# Side-chain replacements in a minibinder against a Streptosporangiaceae DUF222 domain-containing protein

The surface this binder covers on the DUF222 domain-containing protein from Streptosporangiaceae has two parts: a helical face mixing aromatic and polar side chains, and a neighboring loop rich in acidic residues. The 72-residue minibinder meets it with its first helix and a later loop.

Target sequence: MQSIDDILGQMRLPERVYPLCVRPDLQAEWEQAEAELEAAQRSTGDSLAGVSTAVKSAAKKVQQLEAEMAEHTIPITLRALTHKAWSDLVAAHPPREDSEDGSWNAETFGPALLAACAAAPAIDVEKANALVDRMTMGQWNDLQRVLFNLNASGVDVPKSWRASAVLASSKKR

Starting binder: SDDELSEQRLEIAVFFVKYIVSKGGTAEDIREAFPDYSEDQLEQLAEALAERSKDPKARRALEQVRYDFRNR

Structure prediction before any mutation:
């Protein structure tokens, strides 16, 4: 029978490694190469002679860009906050008076959360703001989503709506 | 408890929808941020937020997001 001391020693906060790509310009090149691959596949969709050289060349270009992006991707280990640390952080960023802010300061809470959750490498608030200032809205929204979801993890077993939808759609008639 | 966790998730969703809209984000940006929410849930959230917004510009943007979810 496990004692409460054994249980406390086993408890861990949720963590996630976030891959931060520092070359978003490569993302645009990848998107173009993917579009060219899709177009090449559409042009040769009836070929019975095998995969065309154009399709293979386009696919290789996509893979080369993926490898280059991976070389410029920095793994950041994010760790969830304890309930108390979360509450303290919210209290440190109160909503601005006469604003549309809800429960916390909408401009300062996100970067502060990033700094609080960044376990490896450690990121102070000044550096967190500097990172956010260099991101597109989409990049920052994606990172914020990960940060919020990491701290909103419940005790429920994960459910995949995609898996449920696939299984429901595969139900035969 | 599940009630406290549900309240926290709603608080986060309220913040994130308002934040994305305030930065010129679209319904698609919001959908991507909340893959676990149905479009009907996102529509209801955008409607509630638009009704409560004191800023006419924010209200119009939230109403456009609501419309986009309804008519997809």
């Amino acid at each position: 029978m496990q004692s409460i001391d054994d249980i406390l020693g086993q408890m861990r906060l949720p963590e996630r490694v976030y891959p931060l790509c520092v070359r978003p310009d490569l993302q645009a090149e990848w998107e173009q190469a993917e579009a060219e691959l899709e177009a090449a596949q559409r042009s040769t969709g009836d070929s019975l002679a095998g995969v065309s050289t154009a399709v293979k060349s386009a696919a290789k270009k996509v893979q080369q860009l993926e490898a280059e992006m991976a070389e410029h991707t920095i793994p950041i280990t994010l760790r969830a906050l304890t309930h108390k640390a979360w509450s303290d952080l919210v209290a440190a960023h109160p909503p601005r008076e006469d604003s549309e802010d809800g429960s916390w300061n909408a401009e300062t809470f996100g970067p502060a959360l990033l700094a609080a959750c960044a376990a490896a490498p450690a990121i102070d608030v000044e550096k967190a703001n500097a990172l956010v200032d260099r991101m597109t809205m989409g990049q920052w929204n994606d990172l914020q989503r990960v940060l919020f979801n990491l701290n909103a993890s419940g005790v429920d077993v994960p459910k995949s709506w995609r898996a449920s939808a696939v299984l429901a759609s595969s139900k035969k008639r | 408890s599940d009630d406290e966790l549900s309240e926290q998730r709603l608080e986060i969703a309220v913040f994130f929808v308002k934040y994305i809209v305030s930065k010129g984000g679209t319904a698609e940006d919001i959908r991507e941020a909340f893959p676990d929410y149905s479009e009907d849930q996102l529509e209801q959230l955008a409607e509630a937020l638009a009704e409560r917004s004191k800023d006419p510009k924010a209200r119009r943007a939230l109403e456009q997001v609501r419309y986009d979810f309804r008519n997809r």

All structures and binding effects here come from computational prediction, with nothing measured at the bench. Each candidate is built on the incumbent, the best design so far, and compared with it. Replacements are always in the binder.

## I12F/S53P

With I12F/S53P applied, predicted binding is roughly maintained. Position 12, in helix 1, rests against target F148 as either isoleucine or phenylalanine, while proline loses loop residue S53's faint contact with target E100. Binder K18 also lets go of target E100, and binder Y19 stops packing against target W140. Neither replacement is kept.

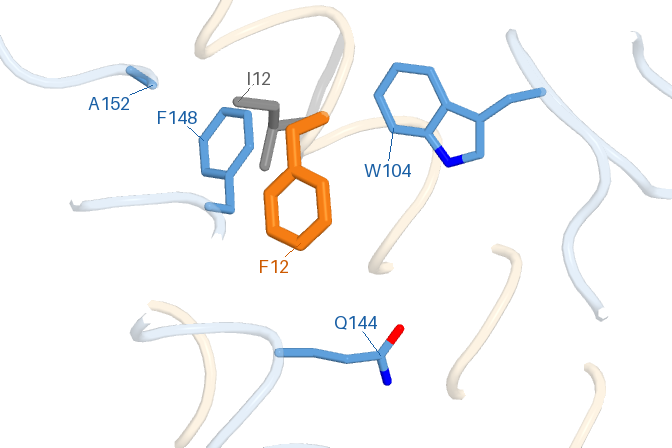
I12F, with the old side chain gray, the new one orange, and target W104, Q144, F148 and A152 blue. These views use one predicted model apiece and draw its polar contacts as dashes; some don't hold up in repeat predictions, and the text doesn't count them.

## Y19E

The Y19E variant's modelled binding underperforms the incumbent's. Y19, in helix 1, both hydrogen-bonds to target W140 and lies against it. The variant has no reliable placement, but glutamate probably makes a poor substitute for a ring beside tryptophan. Y19 stays.

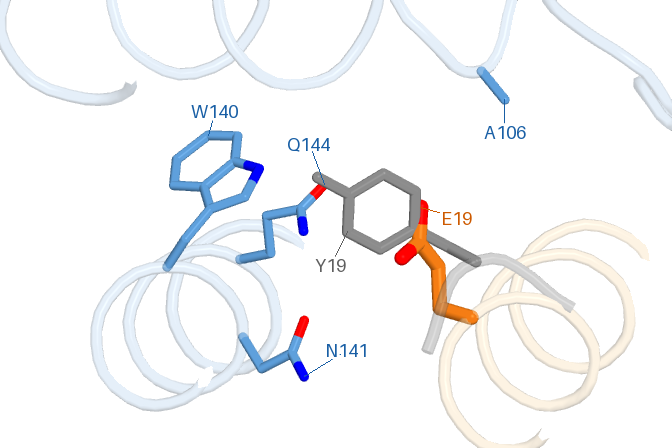
Y19E with target A106, W140, N141 and Q144.

## K23Y

The model's verdict on K23Y is impaired binding. K23, in helix 1, forms a salt bridge with target E107 and leans on target M137. The new contacts are uncertain, but tyrosine lacks the positive charge for that bridge, a likely reason for the loss. K23 stays.

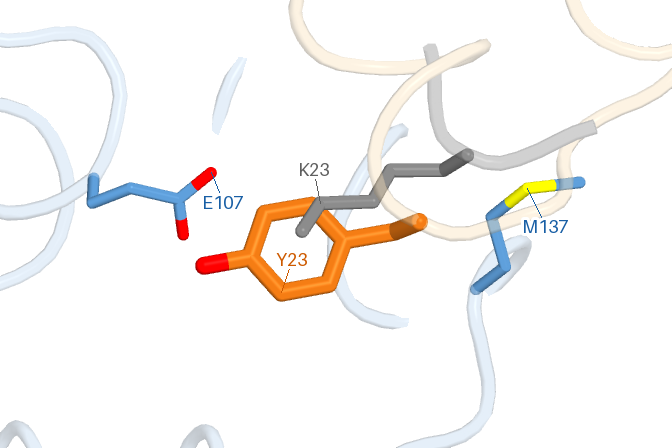
K23Y laid onto the earlier design's pose, with target E107 and M137.

## Q8M

The Q8M variant's predicted grip is far tighter than before. Glutamine at this helix 1 position only grazes target W86, N151 and A152, whereas methionine settles against all three. Binder R9 also gains a hydrogen bond to the backbone of target A152. A nonpolar side chain plausibly suits the tryptophan and alanine better than an amide that must shed water. Q8M becomes the incumbent.

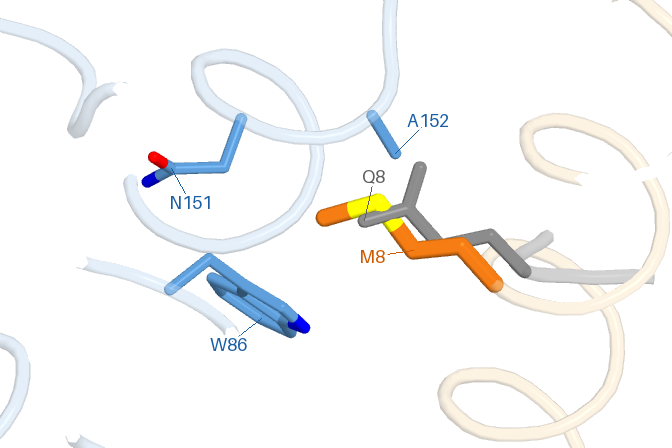
Q8M with target W86, N151 and A152.

## Y19I

With Y19I applied, binding is expected to fall sharply. Isoleucine is hydrophobic but cannot reproduce tyrosine's hydrogen bond to target W140, and the model finds no convincing arrangement. Together with Y19E, this suggests that neither polarity nor greasiness alone is enough. The incumbent stands.

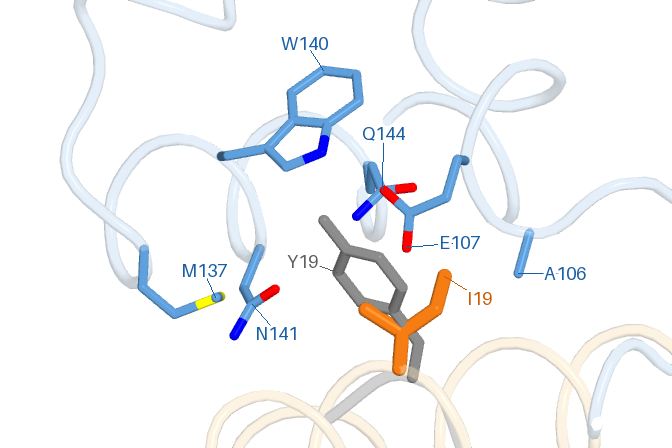
Y19I laid onto the earlier design's pose, with target residues including A106 and W140.

## K23L

The K23L variant's computed binding falls far short of the incumbent's. Leucine could in principle cover target M137, but it cannot pair with target E107, and its actual placement is unresolved. Both uncharged replacements lose, pointing to the salt bridge, and lysine is retained.

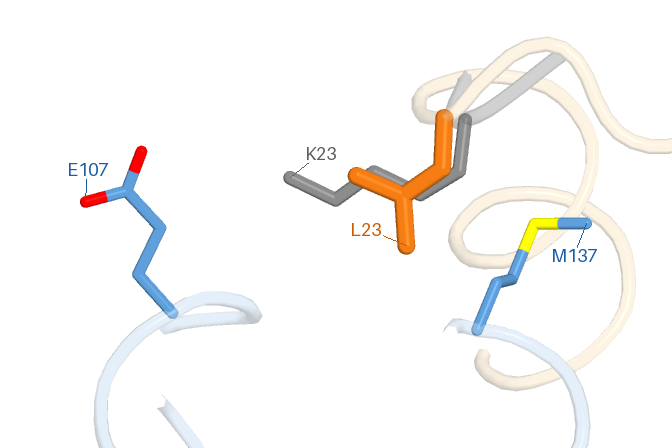
K23L with target E107 and M137.

## R9Y/E11R

For R9Y/E11R, the model reports impaired binding. In helix 1, position 9 trades its hydrogen bond to the target A152 backbone for packing against target V155, V157 and P158. R11 still touches target S103 and W104 but lacks glutamate's hydrogen bond to the serine. The lost bonds may outweigh the new packing, though neither replacement is isolated. Both are dropped.

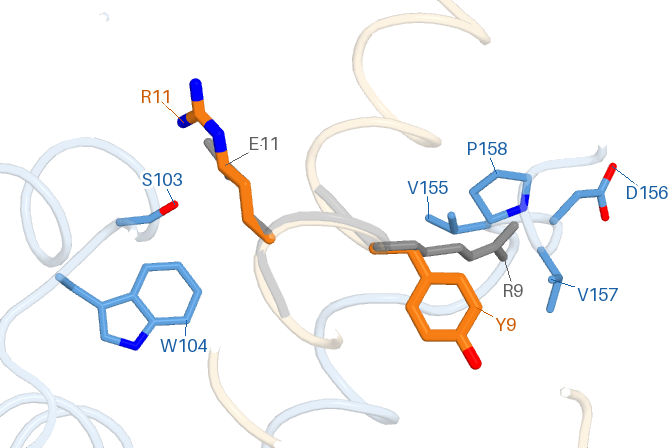
R9Y/E11R, the old binder laid onto the new pose, with target S103, W104 and V155 through P158.

## I20H/S53Q

The I20H/S53Q variant's modelled grip is far looser than before. In the incumbent, I20 in helix 1 just brushes target N141, and loop residue S53 hydrogen-bonds to target E100. Either larger side chain might fit badly, but without a trustworthy structure the cause stays open. Neither is kept.

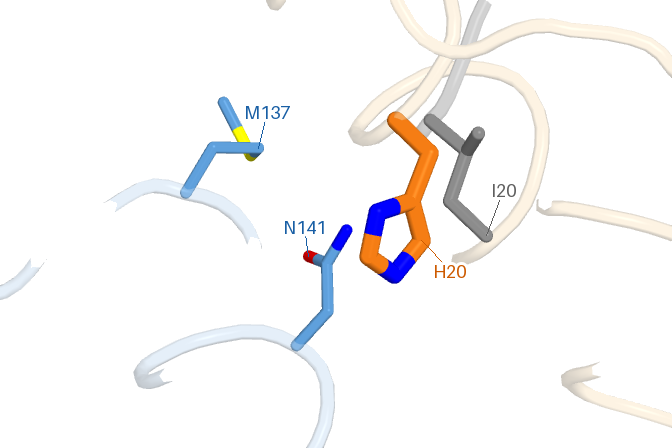
I20H laid onto the earlier design's pose, with target M137 and N141.

## E11Y/F15Y

With E11Y/F15Y applied, predicted binding is greatly reduced. E11 hydrogen-bonds to target S103, while F15, one helical turn along, sits against target W104, A106 and F148. The variant cannot be placed reliably. Losing the carboxylate or crowding the target loop could each be responsible, and the incumbent stands.

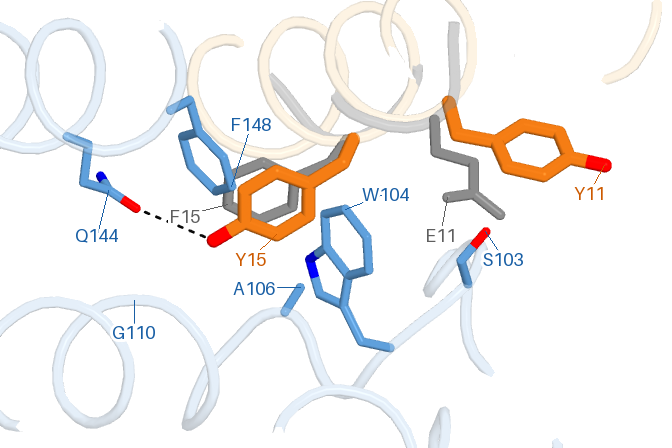
E11Y/F15Y with target residues including S103, W104, A106 and F148.

## E4D

The E4D variant's computed binding parallels the incumbent's. Neither acid makes a lasting target contact from this spot early in helix 1, which probably explains the tolerance, although binder E11 loses its packing against target S103. E4 stays.

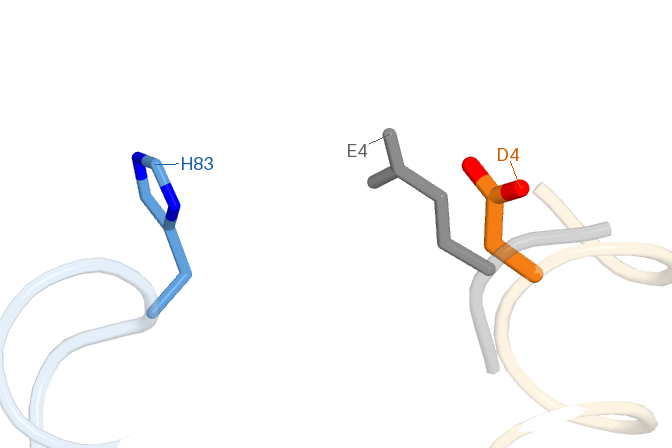
E4D with target H83.

## E32R

The model's verdict on E32R is improved binding. This helix 2 position only skims target R145 before and after, so direct contacts do not explain the gain. A longer-range charge effect is possible but speculative. E32R joins Q8M in the incumbent.

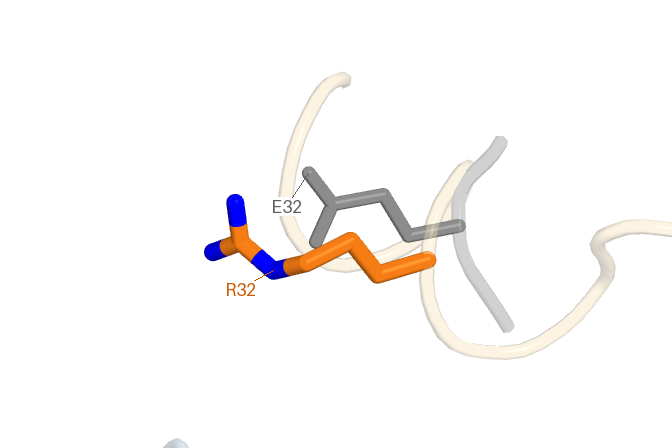
E32R, with no target residue close enough to be drawn.

## I12M

The I12M variant's predicted grip is far looser than before. Isoleucine contacts target F148, and methionine reaches target W86 and A152 as well, so lost contact is not the explanation. Exchanging a compact, branched side chain for a flexible one may cost more than the added reach returns. I12 stays.

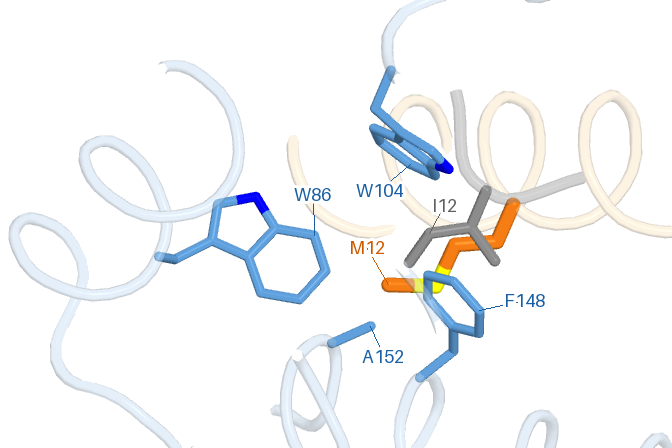
I12M with target W86, W104, F148 and A152.

## F15V/Y19S

With F15V/Y19S applied, binding is expected to weaken greatly. Helix 1 gives up two rings: F15 against target W104, A106 and F148, and Y19 against target A106 and W140. No dependable complex emerges. Earlier results make Y19S a reasonable suspect, but valine's share is unknown. Both are dropped.

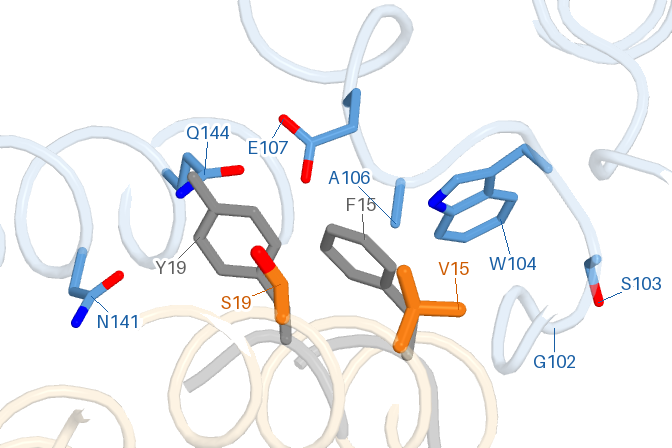
F15V/Y19S with target residues including W104, A106 and Q144.

## M8L/F15E

The M8L/F15E variant's modelled binding outperforms the incumbent's. Leucine keeps methionine's contacts with target W86 and A152, though not N151. E15 leaves target A106 and F148, stays against W104, and hydrogen-bonds to the target backbone at G102 and S103. Binder K18 and I20 lose their packing against target E100 and N141, respectively.

Backbone NH groups are good partners for a carboxylate, which may explain how an acid fits beside an acidic loop. Neither replacement can take sole credit, and both enter the incumbent alongside E32R.

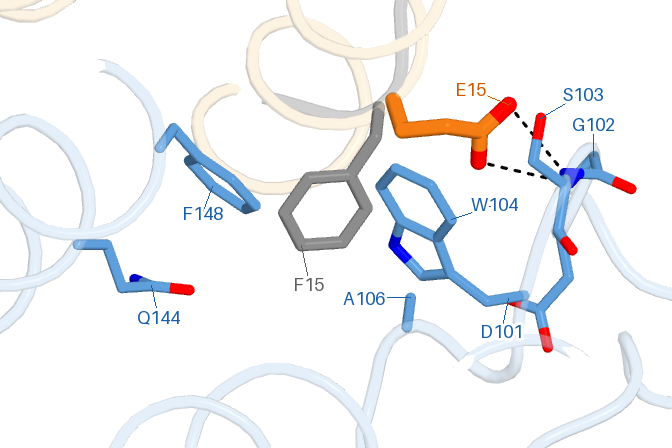
F15E with target residues including G102, S103, W104 and F148.

## I12F/E15Q

For I12F/E15Q, the model reports severely impaired binding. F12 still meets target F148, and Q15 bonds to the target backbone at G102 and W104 instead of G102 and S103. Binder L8 gains contact with target F148, and binder K18 forms a salt bridge with target E100. However, binder F16 loses target R145 and F148, and binder R9 loses its bond to target A152.

I12F appeared in a neutral pair earlier, which casts suspicion on E15Q, but the ring could also displace binder F16 in this background. Neither is kept.

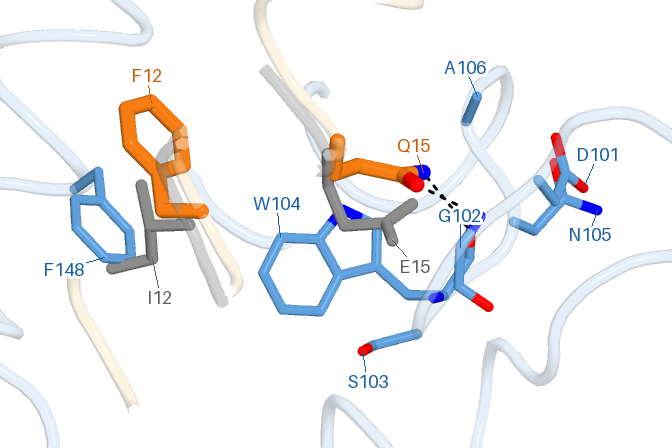
I12F/E15Q with target residues including G102, S103, W104 and F148.

## F16I/K54M

The F16I/K54M variant's computed grip is far looser than before. F16, in helix 1, spans target N141, Q144, R145 and F148, while loop residue K54 bonds to target E100 through its own backbone. Methionine retains that backbone, making the missing ring the likelier cause, though the paired change and uncertain placement prevent a firm answer. The incumbent stands.

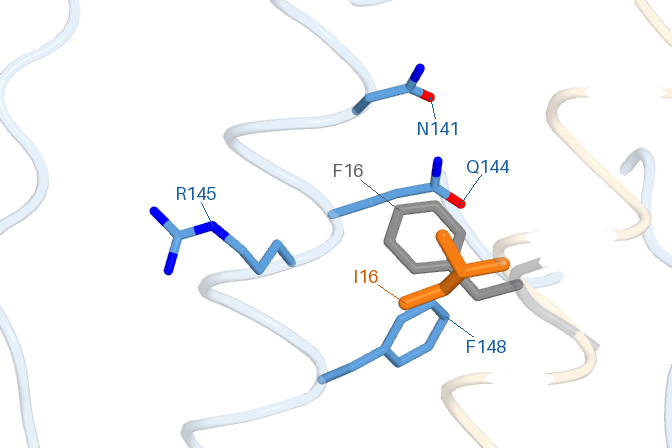
F16I with target N141, Q144, R145 and F148.

## I12M alongside L8 and E15

With I12M applied to this incumbent, predicted binding is greatly reduced. Methionine extends beyond isoleucine's partner, target F148, to target W86, N151 and A152. It loses with either methionine or leucine at binder position 8, perhaps because it intrudes on the patch that residue covers. I12 stays.

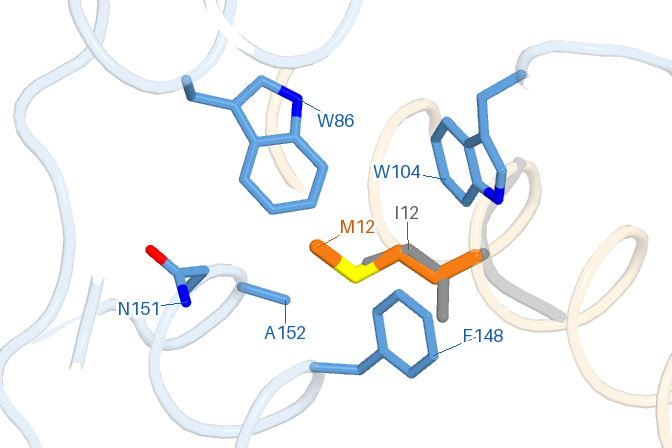
I12M with target W86, W104, F148, N151 and A152.

## D29Y

The D29Y variant's modelled binding trails the incumbent's by a wide margin. Aspartate in helix 2 has no stable target contact, whereas tyrosine touches target N141 and hydrogen-bonds to the target backbone at N141 and D142. These added contacts do not explain the loss, and D29 stays.

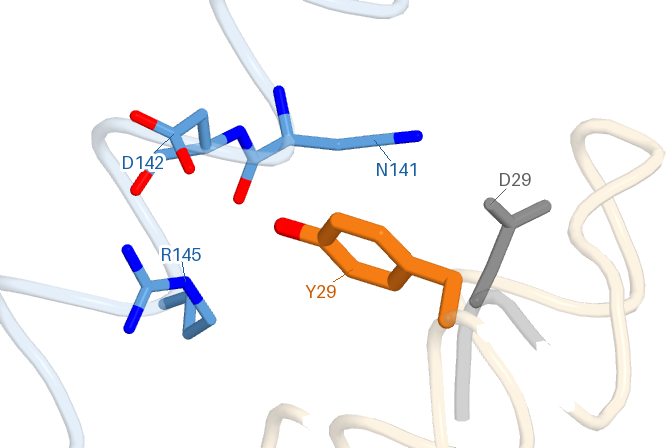
D29Y, the old binder laid onto the new pose, with target N141, D142 and R145.

## The best design and what this target wants

The best design carries Q8L/F15E/E32R. Its predicted binding is far better than the start's, and its interface is modelled with confidence.

Final binder: SDDELSELRLEIAVEFVKYIVSKGGTAEDIRRAFPDYSEDQLEQLAEALAERSKDPKARRALEQVRYDFRNR

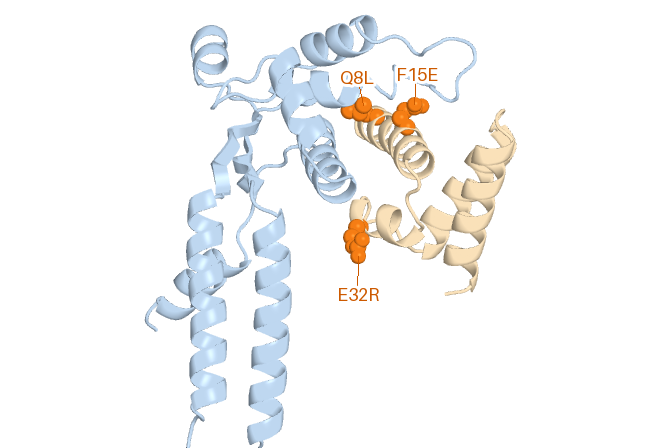
The final complex, with the target pale blue, the binder pale orange, and side chains that differ from the start as orange spheres.

On the target's helical face, the predictions favor closely fitted hydrophobic side chains from binder helix 1. That means leucine or methionine at position 8 against target W86 and A152, isoleucine at 12 and phenylalanine at 16 against target F148, and tyrosine at 19 for both packing and hydrogen bonding with target W140.

Along the target loop, they favor polar partners: glutamates at binder positions 11 and 15 around target G102 and S103, lysine at 23 for target E107, and hydrogen bonds from binder K18 and residues 53 to 55 to target E100. The preferences at binder positions 11, 15 and 16 rest on paired replacements and are less certain. Arginine at 32 is favored without a clear structural reason.

The predictions argue against replacing binder Y19, removing the charge at 23, or putting methionine at 12 or tyrosine at 29. Those last two show that a side chain can touch more of the target and still weaken predicted binding.